# Fitting antibody loops to a HicB-like antitoxin

A protein surface that mixes exposed backbone, greasy side chains and scattered charges asks a binder to bury hydrophobic groups while keeping polar ones satisfied. That is the problem posed by this site on a HicB-like antitoxin domain-containing protein from Ligilactobacillus.

Target sequence: MEETFVAYPIVITPEKNNEYYQYLVFLPDFGTYCQANSIIEALRVAVKFIRDYALTNELPPMKLELPHSIGEQLVTFVNLEMSN

Starting antibody Fv: VH: QVQLVQSGAEVKKPGASVKVSCKASGYTFTDYAINWMRQAPGQGLEWMGWIRPDSGETTYADKFQGRVTFTLDTSISTAYMELSRLRSDDTAVYYCARYLAKTAGWFFGKWGQGTLVTVSS VL: DVVMTQSPLSLPVTLGQPASISCRSSQSDLPSYIIVPSHWYLQKPGQSPQLLIYLTSNRLWGVPDRFSGSGSGTDFTLKISRVEAEDVGVYYCMQQSQFISTFGQGTKLEIK

Structure prediction before any mutation:
Amino acid sequence: MEETFVAYPIVITPEKNNEYYQYLVFLPDFGTYCQANSIIEALRVAVKFIRDYALTNELPPMKLELPHSIGEQLVTFVNLEMSN
Amino acid sequence: QVQLVQSGAEVKKPGASVKVSCKASGYTFTDYAINWMRQAPGQGLEWMGWIRPDSGETTYADKFQGRVTFTLDTSISTAYMELSRLRSDDTAVYYCARYLAKTAGWFFGKWGQGTLVTVSS
Amino acid sequence: DVVMTQSPLSLPVTLGQPASISCRSSQSDLPSYIIVPSHWYLQKPGQSPQLLIYLTSNRLWGVPDRFSGSGSGTDFTLKISRVEAEDVGVYYCMQQSQFISTFGQGTKLEIK
């Protein structure tokens, strides 16, 4: 088996006036939100969520299409290598 | 301007079916999922499920699984909700709603005006 | 199966006074980095619901700044700093996770 690379879009929303977290991270292909206190942490928790999800679930199809953003949202892919 | 316009009120007998329409305008219909909710008289809001216009993919709330069907006619930007084997406790105002934005997370930014369905013998 | 529980269910408030509505999610034992944000809707008498707050704390454009939302984990709050007559109606919290949406029971706000 060879290593497989996957990529999923995420939507990072700055959470002004939130006393608990600075960023909300939405993974649209998973219907799941994560919280983070920096952009770097947002990327890291998104990758962690996807790896944990893959332990017990088949990953959703990759669409490779960036979602549109509203306001101050940041939209990017997270990439990760899936080992065999 | 984004609008969701629903079909008119209906009166049905127990055991019948009802089909409520929701016509969208002012945006690209296939870009946003349509959600369906209902509200019995004097009661709270209850989510029934949603349909993606781009794929036809549906999710139904467990309570309605097996009795509700969502369909589309993309040529006229219209979503439909059909509820079968109606009971008197299905009397409610039925709403369609669209997400605020297609990527911002999934919460309802635009609502139809509601359709009263009365089920009585 | 996530349940959103609102408190109080009935909220009589003196005009000009603050109001606070709580919403609790039954979702528990999640990793600390996972969150299920709350959204808030107002249904004025005889109207369709309207969005006020999305993603826990973001006011929709055009919503007065006397409305604020906060919360994390399983506990969420909607606050109105000074209640006005136009604020009368039923307030609902809502969450979405795993593509499933659920509403709280509603809180009826009235001017006493």
């Amino acid at each position: 088996m060879e290593e497989t690379f996957v990529a999923y879009p995420i939507v990072i929303t700055p959470e002004k006036n939130n006393e608990y977290y600075q960023y909300l991270v939405f993974l649209p292909d998973f219907g799941t939100y994560c919280q983070a206190n920096s952009i770097i942490e947002a990327l890291r928790v998104a990758v962690k969520f996807i790896r944990d999800y893959a332990l017990t679930n088949e990953l959703p199809p990759m669409k490779l299409e960036l979602p549109h953003s509203i306001g101050e949202q940041l939209v990017t892919f997270v990439n990760l290598e899936m080992s065999n | 301007q984004v609008q969701l316009v629903q079909s008119g009120a209906e009166v049905k007998k127990p055991g019948a079916s009802v089909k409520v329409s929701c016509k969208a305008s002012g945006y690209t219909f296939t870009d946003y999922a349509i959600n369906w909710m209902r509200q019995a008289p004097g009661q709270g809001l209850e989510w029934m499920g949603w349909i993606r216009p781009d794929s036809g993919e549906t999710t139904y709330a467990d309570k309605f699984q097996g009795r509700v069907t969502f369909t589309l006619d993309t040529s006229i930007s219209t979503a439909y909700m059909e509820l079968s084997r109606l009971r008197s406790d299905d009397t409610a105002v039925y709403y369609c709603a669209r997400y605020l934005a297609k990527t911002a997370g999934w919460f309802f930014g635009k609502w139809g005006q509601g359709t009263l369905v009365t089920v009585s013998s | 199966d996530v349940v959103m529980t609102q408190s109080p269910l009935s909220l009589p408030v003196t005009l000009g006074q603050p109001a606070s509505i709580s919403c609790r999610s039954s979702q528990s034992d999640l990793p600390s980095y996972i969150i299920v944000p709350s959204h808030w809707y107002l249904q004025k008498p005889g109207q369709s619901p309207q969005l006020l707050i999305y993603l826990t704390s973001n006011r929709l454009w055009g919503v007065p700044d006397r409305f604020s939302g906060s919360g994390s984990g399983t506990d969420f709050t909607l606050k109105i700093s000074r209640v006005e007559a136009e604020d009368v109606g039923v307030y609902y919290c809502m969450q979405q996770s795993q593509f499933i949406s659920t509403f709280g029971q509603g809180t009826k706000l009235e001017i006493k």

Every structure and outcome here is a computed prediction, not a measurement. Binder residues are marked HC (heavy chain) or LC (light chain) and numbered sequentially along each chain; unmarked residues are the target's. Each step alters the parent, the best design so far, and only improvements carry forward.

## 1. HC 106, LC 97 and 98

HC Trp106 lies against Phe26 and Gly31, LC Ser97 grazes Gly31, and LC Gln98 pairs backbones with Gly31. With phenylalanine, leucine and isoleucine in their respective places, is binding better, worse or the same?

Result: About the same, as predicted. The smaller ring keeps both contacts and adds Pro28, while the backbone pairing survives, suggesting some side-chain freedom here.

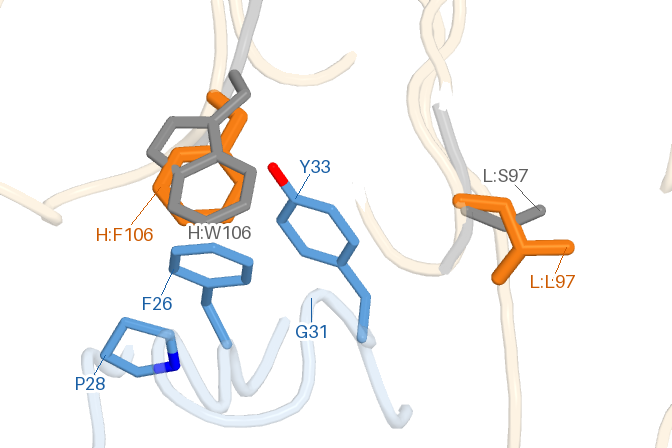
Phenylalanine in place of HC Trp106 and leucine in place of LC Ser97 near Phe26 and Gly31, with old side chains gray, new ones orange and target residues blue. These views use one predicted model apiece and draw its polar contacts as dashes; the description keeps to bonds found in a majority of the models.

## 2. LC 35 and 56

LC Ile35 contacts Tyr21, Leu24, Tyr33 and Gln35, pairing backbones with Tyr33; LC Thr56 skims Asn18 and Tyr21. Might proline and asparagine, respectively, weaken binding?

Result: Yes, poorer binding is expected. Asparagine hydrogen-bonds to Glu15, but the backbone pairing disappears, probably because proline has no amide hydrogen to donate.

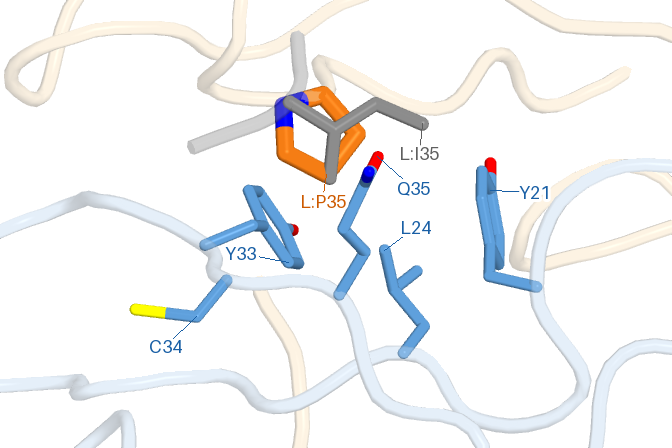
Proline in place of LC Ile35, beside Leu24 and Tyr33.

## 3. HC 52 and LC 37

HC Arg52 sits near the similarly charged Lys63, and LC Pro37 rests on Leu24 and Tyr33. What is the verdict on leucine and alanine in their respective places?

Result: Unfavourable; predicted binding falls. No reliable pose emerges, but losing proline's packing and rigidity may outweigh any relief from repulsion.

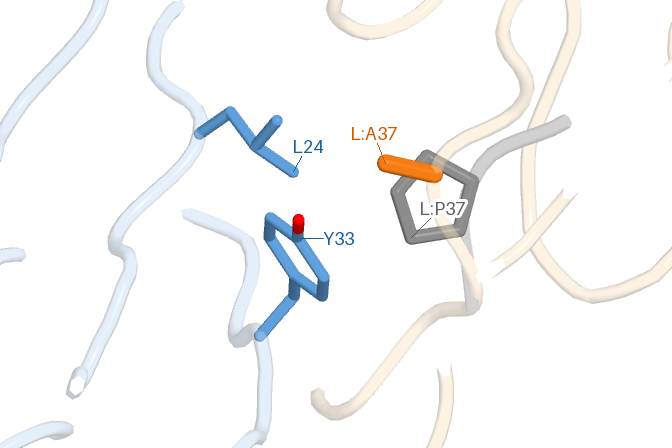
Alanine in place of LC Pro37, beside Leu24 and Tyr33.

## 4. Histidine at LC 33

LC Tyr33 nestles against Cys34 and the helix residues Val45, Lys48 and Phe49, hydrogen-bonds to Asp52, and pairs backbones with Gln35. Does histidine in its place leave binding intact?

Result: No, modelled binding suffers. Only the Gln35 pairing and Lys48 contact remain, so the smaller, more polar ring apparently underfills the site.

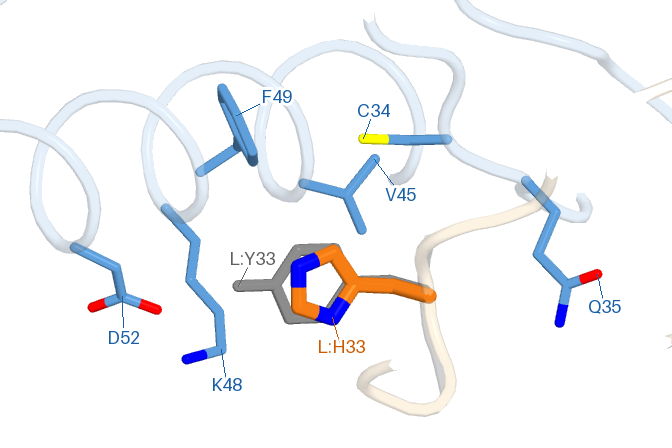
Histidine in place of LC Tyr33, near Lys48 and Phe49.

## 5. Glutamate at LC 33

Is glutamate in place of LC Tyr33, against that same helix, better, worse or the same?

Result: Far worse in prediction, with no dependable pose. The swap removes the ring and probably forces a negative charge near Asp52.

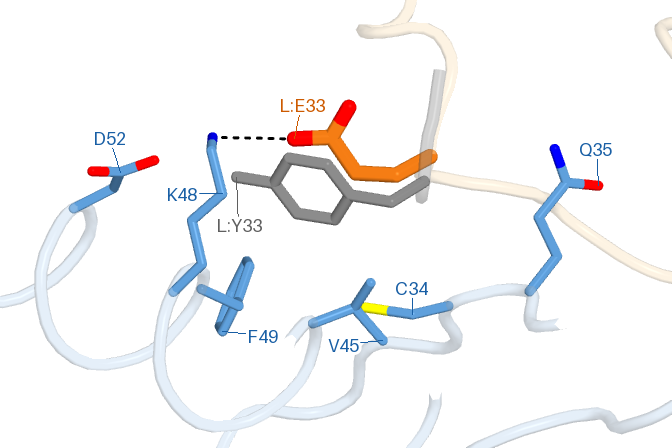
Glutamate in place of LC Tyr33, near Phe49 and Asp52.

## 6. LC 33, 35 and 55

LC Tyr33 meets the helix, while LC Ile35 and LC Leu55 cover target Leu24 and Tyr33. Might arginine, threonine and glycine, respectively, bind more poorly?

Result: Yes, far poorer binding is expected. The pose is uncertain, though stripping three hydrophobic contacts at once is a plausible cause.

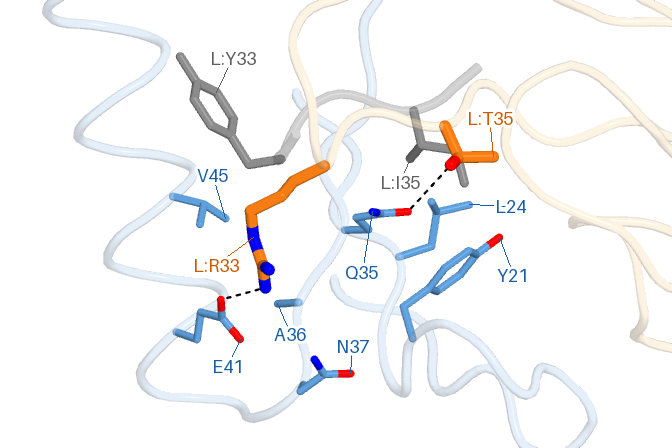
Arginine in place of LC Tyr33 and threonine in place of LC Ile35, near Leu24, Gln35 and Val45.

## 7. Phenylalanine at LC 33

What verdict goes to phenylalanine in place of LC Tyr33, whose hydroxyl reaches Asp52?

Result: Unfavourable; computed binding drops. Ring packing and backbone pairing persist, so the missing hydrogen bond to Asp52 is the likely cost.

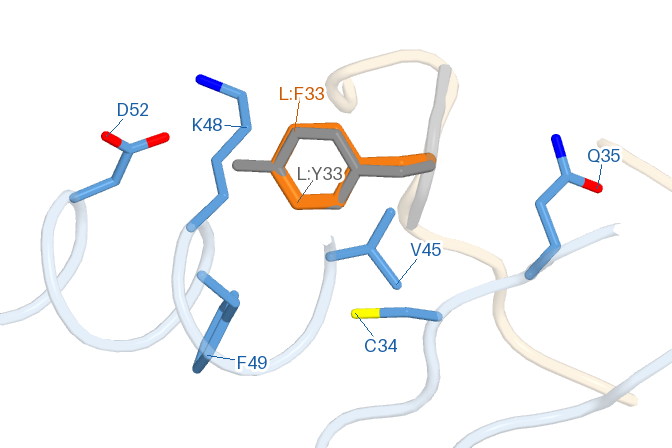
Phenylalanine in place of LC Tyr33, near Phe49 and Asp52.

## 8. HC 104, LC 37 and 56

HC Ala104 touches Ile70, LC Pro37 meets Leu24 and Tyr33, and LC Thr56 brushes Tyr21. Does binding survive tyrosine in place of the first two and serine in place of the third?

Result: Predicted binding is impaired. Either new ring might crowd the interface, but without a trustworthy pose the cause stays open.

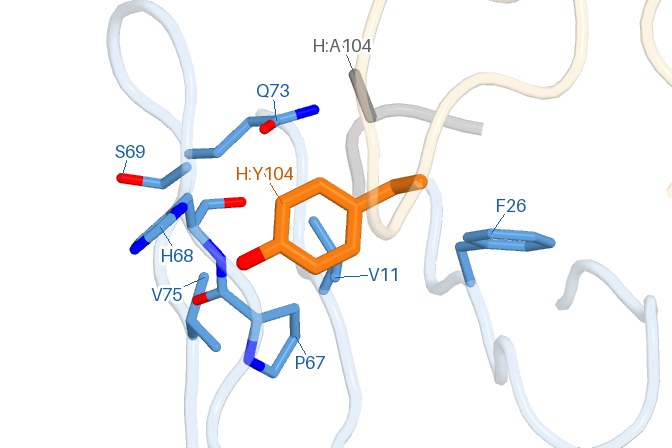
Tyrosine in place of HC Ala104, overlaid on the parent's pose near Val11, Phe26 and Gln73.

## 9. HC 104

Is leucine in place of HC Ala104, the neighbour of Ile70, better, worse or the same on its own?

Result: Far better in prediction, making this the parent. The Ile70 contact goes, HC Leu104 takes over a backbone hydrogen bond to target Tyr33 from HC Trp106, and HC Asp54 gains a salt bridge with Lys63. The loop may settle differently, although these contacts hardly explain so large a gain.

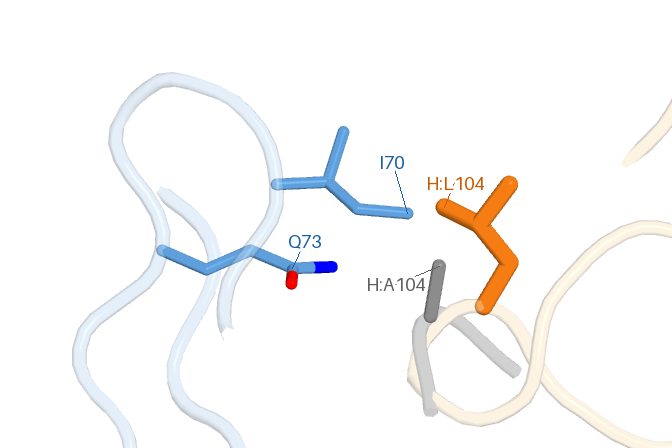
Leucine in place of HC Ala104, near Ile70 and Gln73.

## 10. HC 106 and LC 97

HC Trp106 now touches Phe26 and hydrogen-bonds to Pro28's backbone; LC Ser97 has no lasting contact. Might proline and leucine in their respective places weaken binding?

Result: No, better binding is expected, and both swaps carry forward. Proline sits against Phe26 and Tyr33, while leucine just reaches Gly31 and Thr32. Proline suits aromatic faces and may stiffen the loop, but neither swap is tested alone.

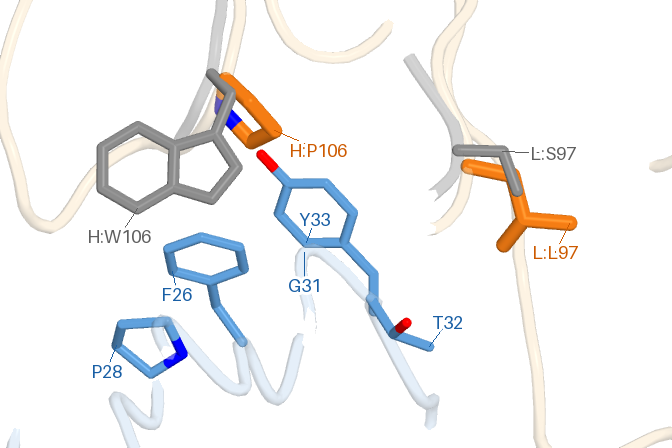
Proline in place of HC Trp106 and leucine in place of LC Ser97, near Phe26, Gly31 and Tyr33.

## 11. LC 32 and 99

LC Ser32 hydrogen-bonds through its backbone to Gln35, and LC Phe99 covers the loop of Asp29, Phe30 and Gly31. What is the verdict on tyrosine and arginine, respectively?

Result: Unfavourable; modelled binding declines. Tyrosine keeps the Gln35 bond, but arginine finds no stable partner and two nearby hydrogen bonds to Gly31 vanish. The phenyl ring may help seat this binder loop.

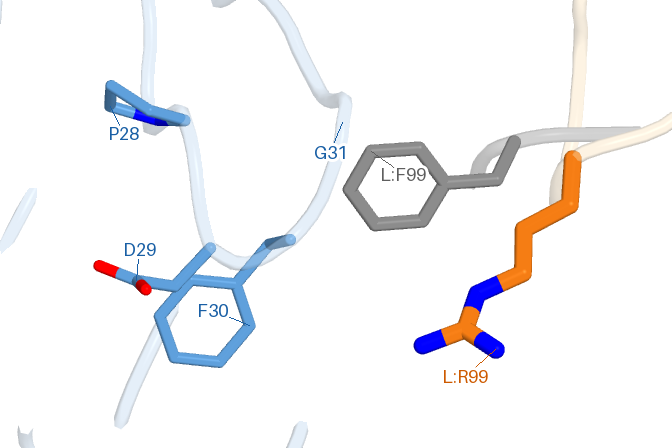
Arginine in place of LC Phe99, near Asp29, Phe30 and Gly31.

## 12. HC 104, LC 35 and 58

HC Leu104 and LC Ile35 both make backbone bonds to target Tyr33, while LC Asn58 has no regular partner. Do glutamate, valine and lysine in their respective places leave binding intact?

Result: Yes, and predicted binding improves, so all three join the parent. Both bonds persist, though valine's side chain no longer touches Tyr33. Lysine forms a salt bridge with Glu15, a plausible but unisolated contributor.

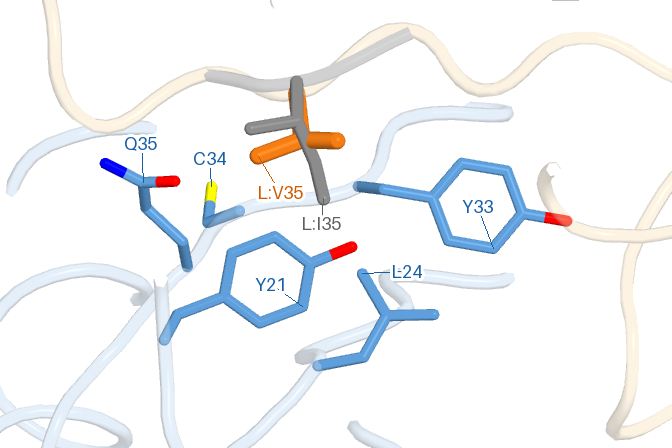
Valine in place of LC Ile35, near Tyr21, Leu24 and Tyr33.

## 13. LC 37, 58 and 99

LC Pro37 touches target Tyr33, LC Lys58 pairs with Glu15, and LC Phe99 covers the Phe30 loop. Are tyrosine, arginine and asparagine, respectively, better, worse or the same?

Result: Far worse, as computed. The salt bridge survives, tyrosine hydrogen-bonds to Tyr21, and asparagine to Asp29's backbone. However, the Phe30 packing goes, LC Val35 leaves Tyr21, and LC Leu55 leaves Leu24. New polar contacts apparently cannot repay that loss.

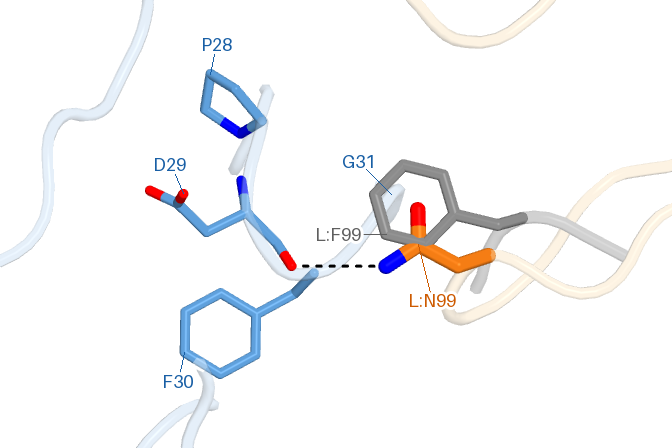
Asparagine in place of LC Phe99, near Asp29 and Phe30.

## 14. HC 104 and LC 98

The backbones of HC Glu104 and LC Gln98 bond to Tyr33 and Gly31, and the glutamine also touches Tyr53. Might leucine and glycine, respectively, bind more poorly?

Result: No, similar binding is expected, and the parent stays. Both bonds remain, suggesting that neither glutamate's charge nor the lost Tyr53 contact is essential.

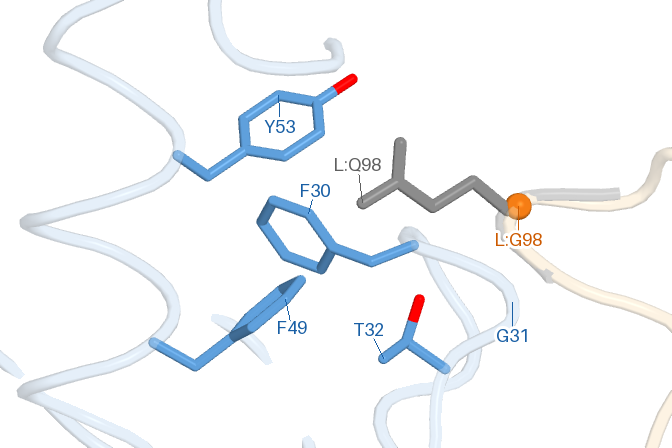
Glycine in place of LC Gln98, near Gly31 and Tyr53.

## 15. LC 34

What verdict goes to methionine in place of LC Ile34, which leans on Phe49?

Result: Neutral; predicted binding is flat. Methionine also meets Phe49, so either hydrophobic shape seems adequate.

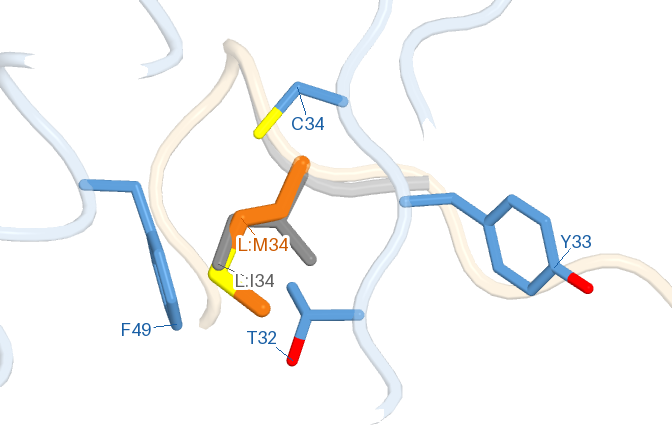
Methionine in place of LC Ile34, beside Phe49.

## 16. HC 103 and 104, LC 35

HC Thr103 contacts Val11, Pro67 and Gln73; HC Glu104 bonds to Tyr33; LC Val35 touches Tyr21, Leu24 and Gln35. Do asparagine, alanine and isoleucine in their respective places leave binding intact?

Result: No, modelled binding weakens. Asparagine loses a backbone bond to Gln73 but gains contacts with His68 and Ile70. Alanine keeps the Tyr33 bond, and isoleucine regains Tyr33 packing. The contacts offer no clear explanation, though step 9 makes alanine a suspect.

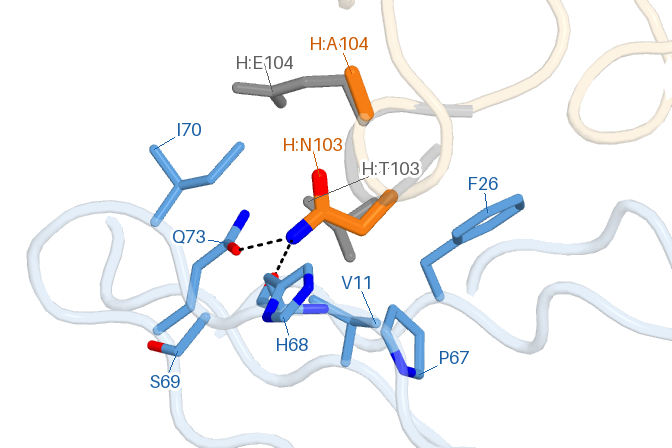
Asparagine in place of HC Thr103 and alanine in place of HC Glu104, near Pro67, His68 and Gln73.

## What this target wants

The best design comes from step 12 and is predicted to bind far better than the start. It carries HC Glu104 and HC Pro106, plus LC Val35, LC Lys58 and LC Leu97.

Final sequence: VH: QVQLVQSGAEVKKPGASVKVSCKASGYTFTDYAINWMRQAPGQGLEWMGWIRPDSGETTYADKFQGRVTFTLDTSISTAYMELSRLRSDDTAVYYCARYLAKTEGPFFGKWGQGTLVTVSS VL: DVVMTQSPLSLPVTLGQPASISCRSSQSDLPSYIVVPSHWYLQKPGQSPQLLIYLTSKRLWGVPDRFSGSGSGTDFTLKISRVEAEDVGVYYCMQQLQFISTFGQGTKLEIK

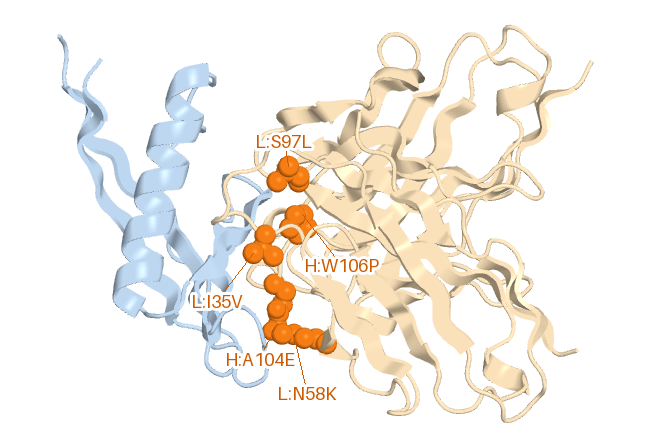
The final complex, with the target pale blue, the binder pale orange and side chains differing from the start as orange spheres.

The predictions favor tyrosine at LC 33, with its ring against the helix and its hydroxyl on Asp52, and a branched hydrophobic residue at LC 35 that pairs with the target's strand. They prefer leucine to alanine at HC 104, where glutamate also appears acceptable.

Combined swaps point more tentatively to proline at HC 106 and LC 37, leucine at LC 55, phenylalanine at LC 99, and a positive charge at LC 58 facing Glu15. LC 34 accepts another hydrophobic side chain, and LC 98 seems to work mainly through its backbone. The predictions discourage charge at LC 33, proline at LC 35, and trading hydrophobic packing for extra polar contacts.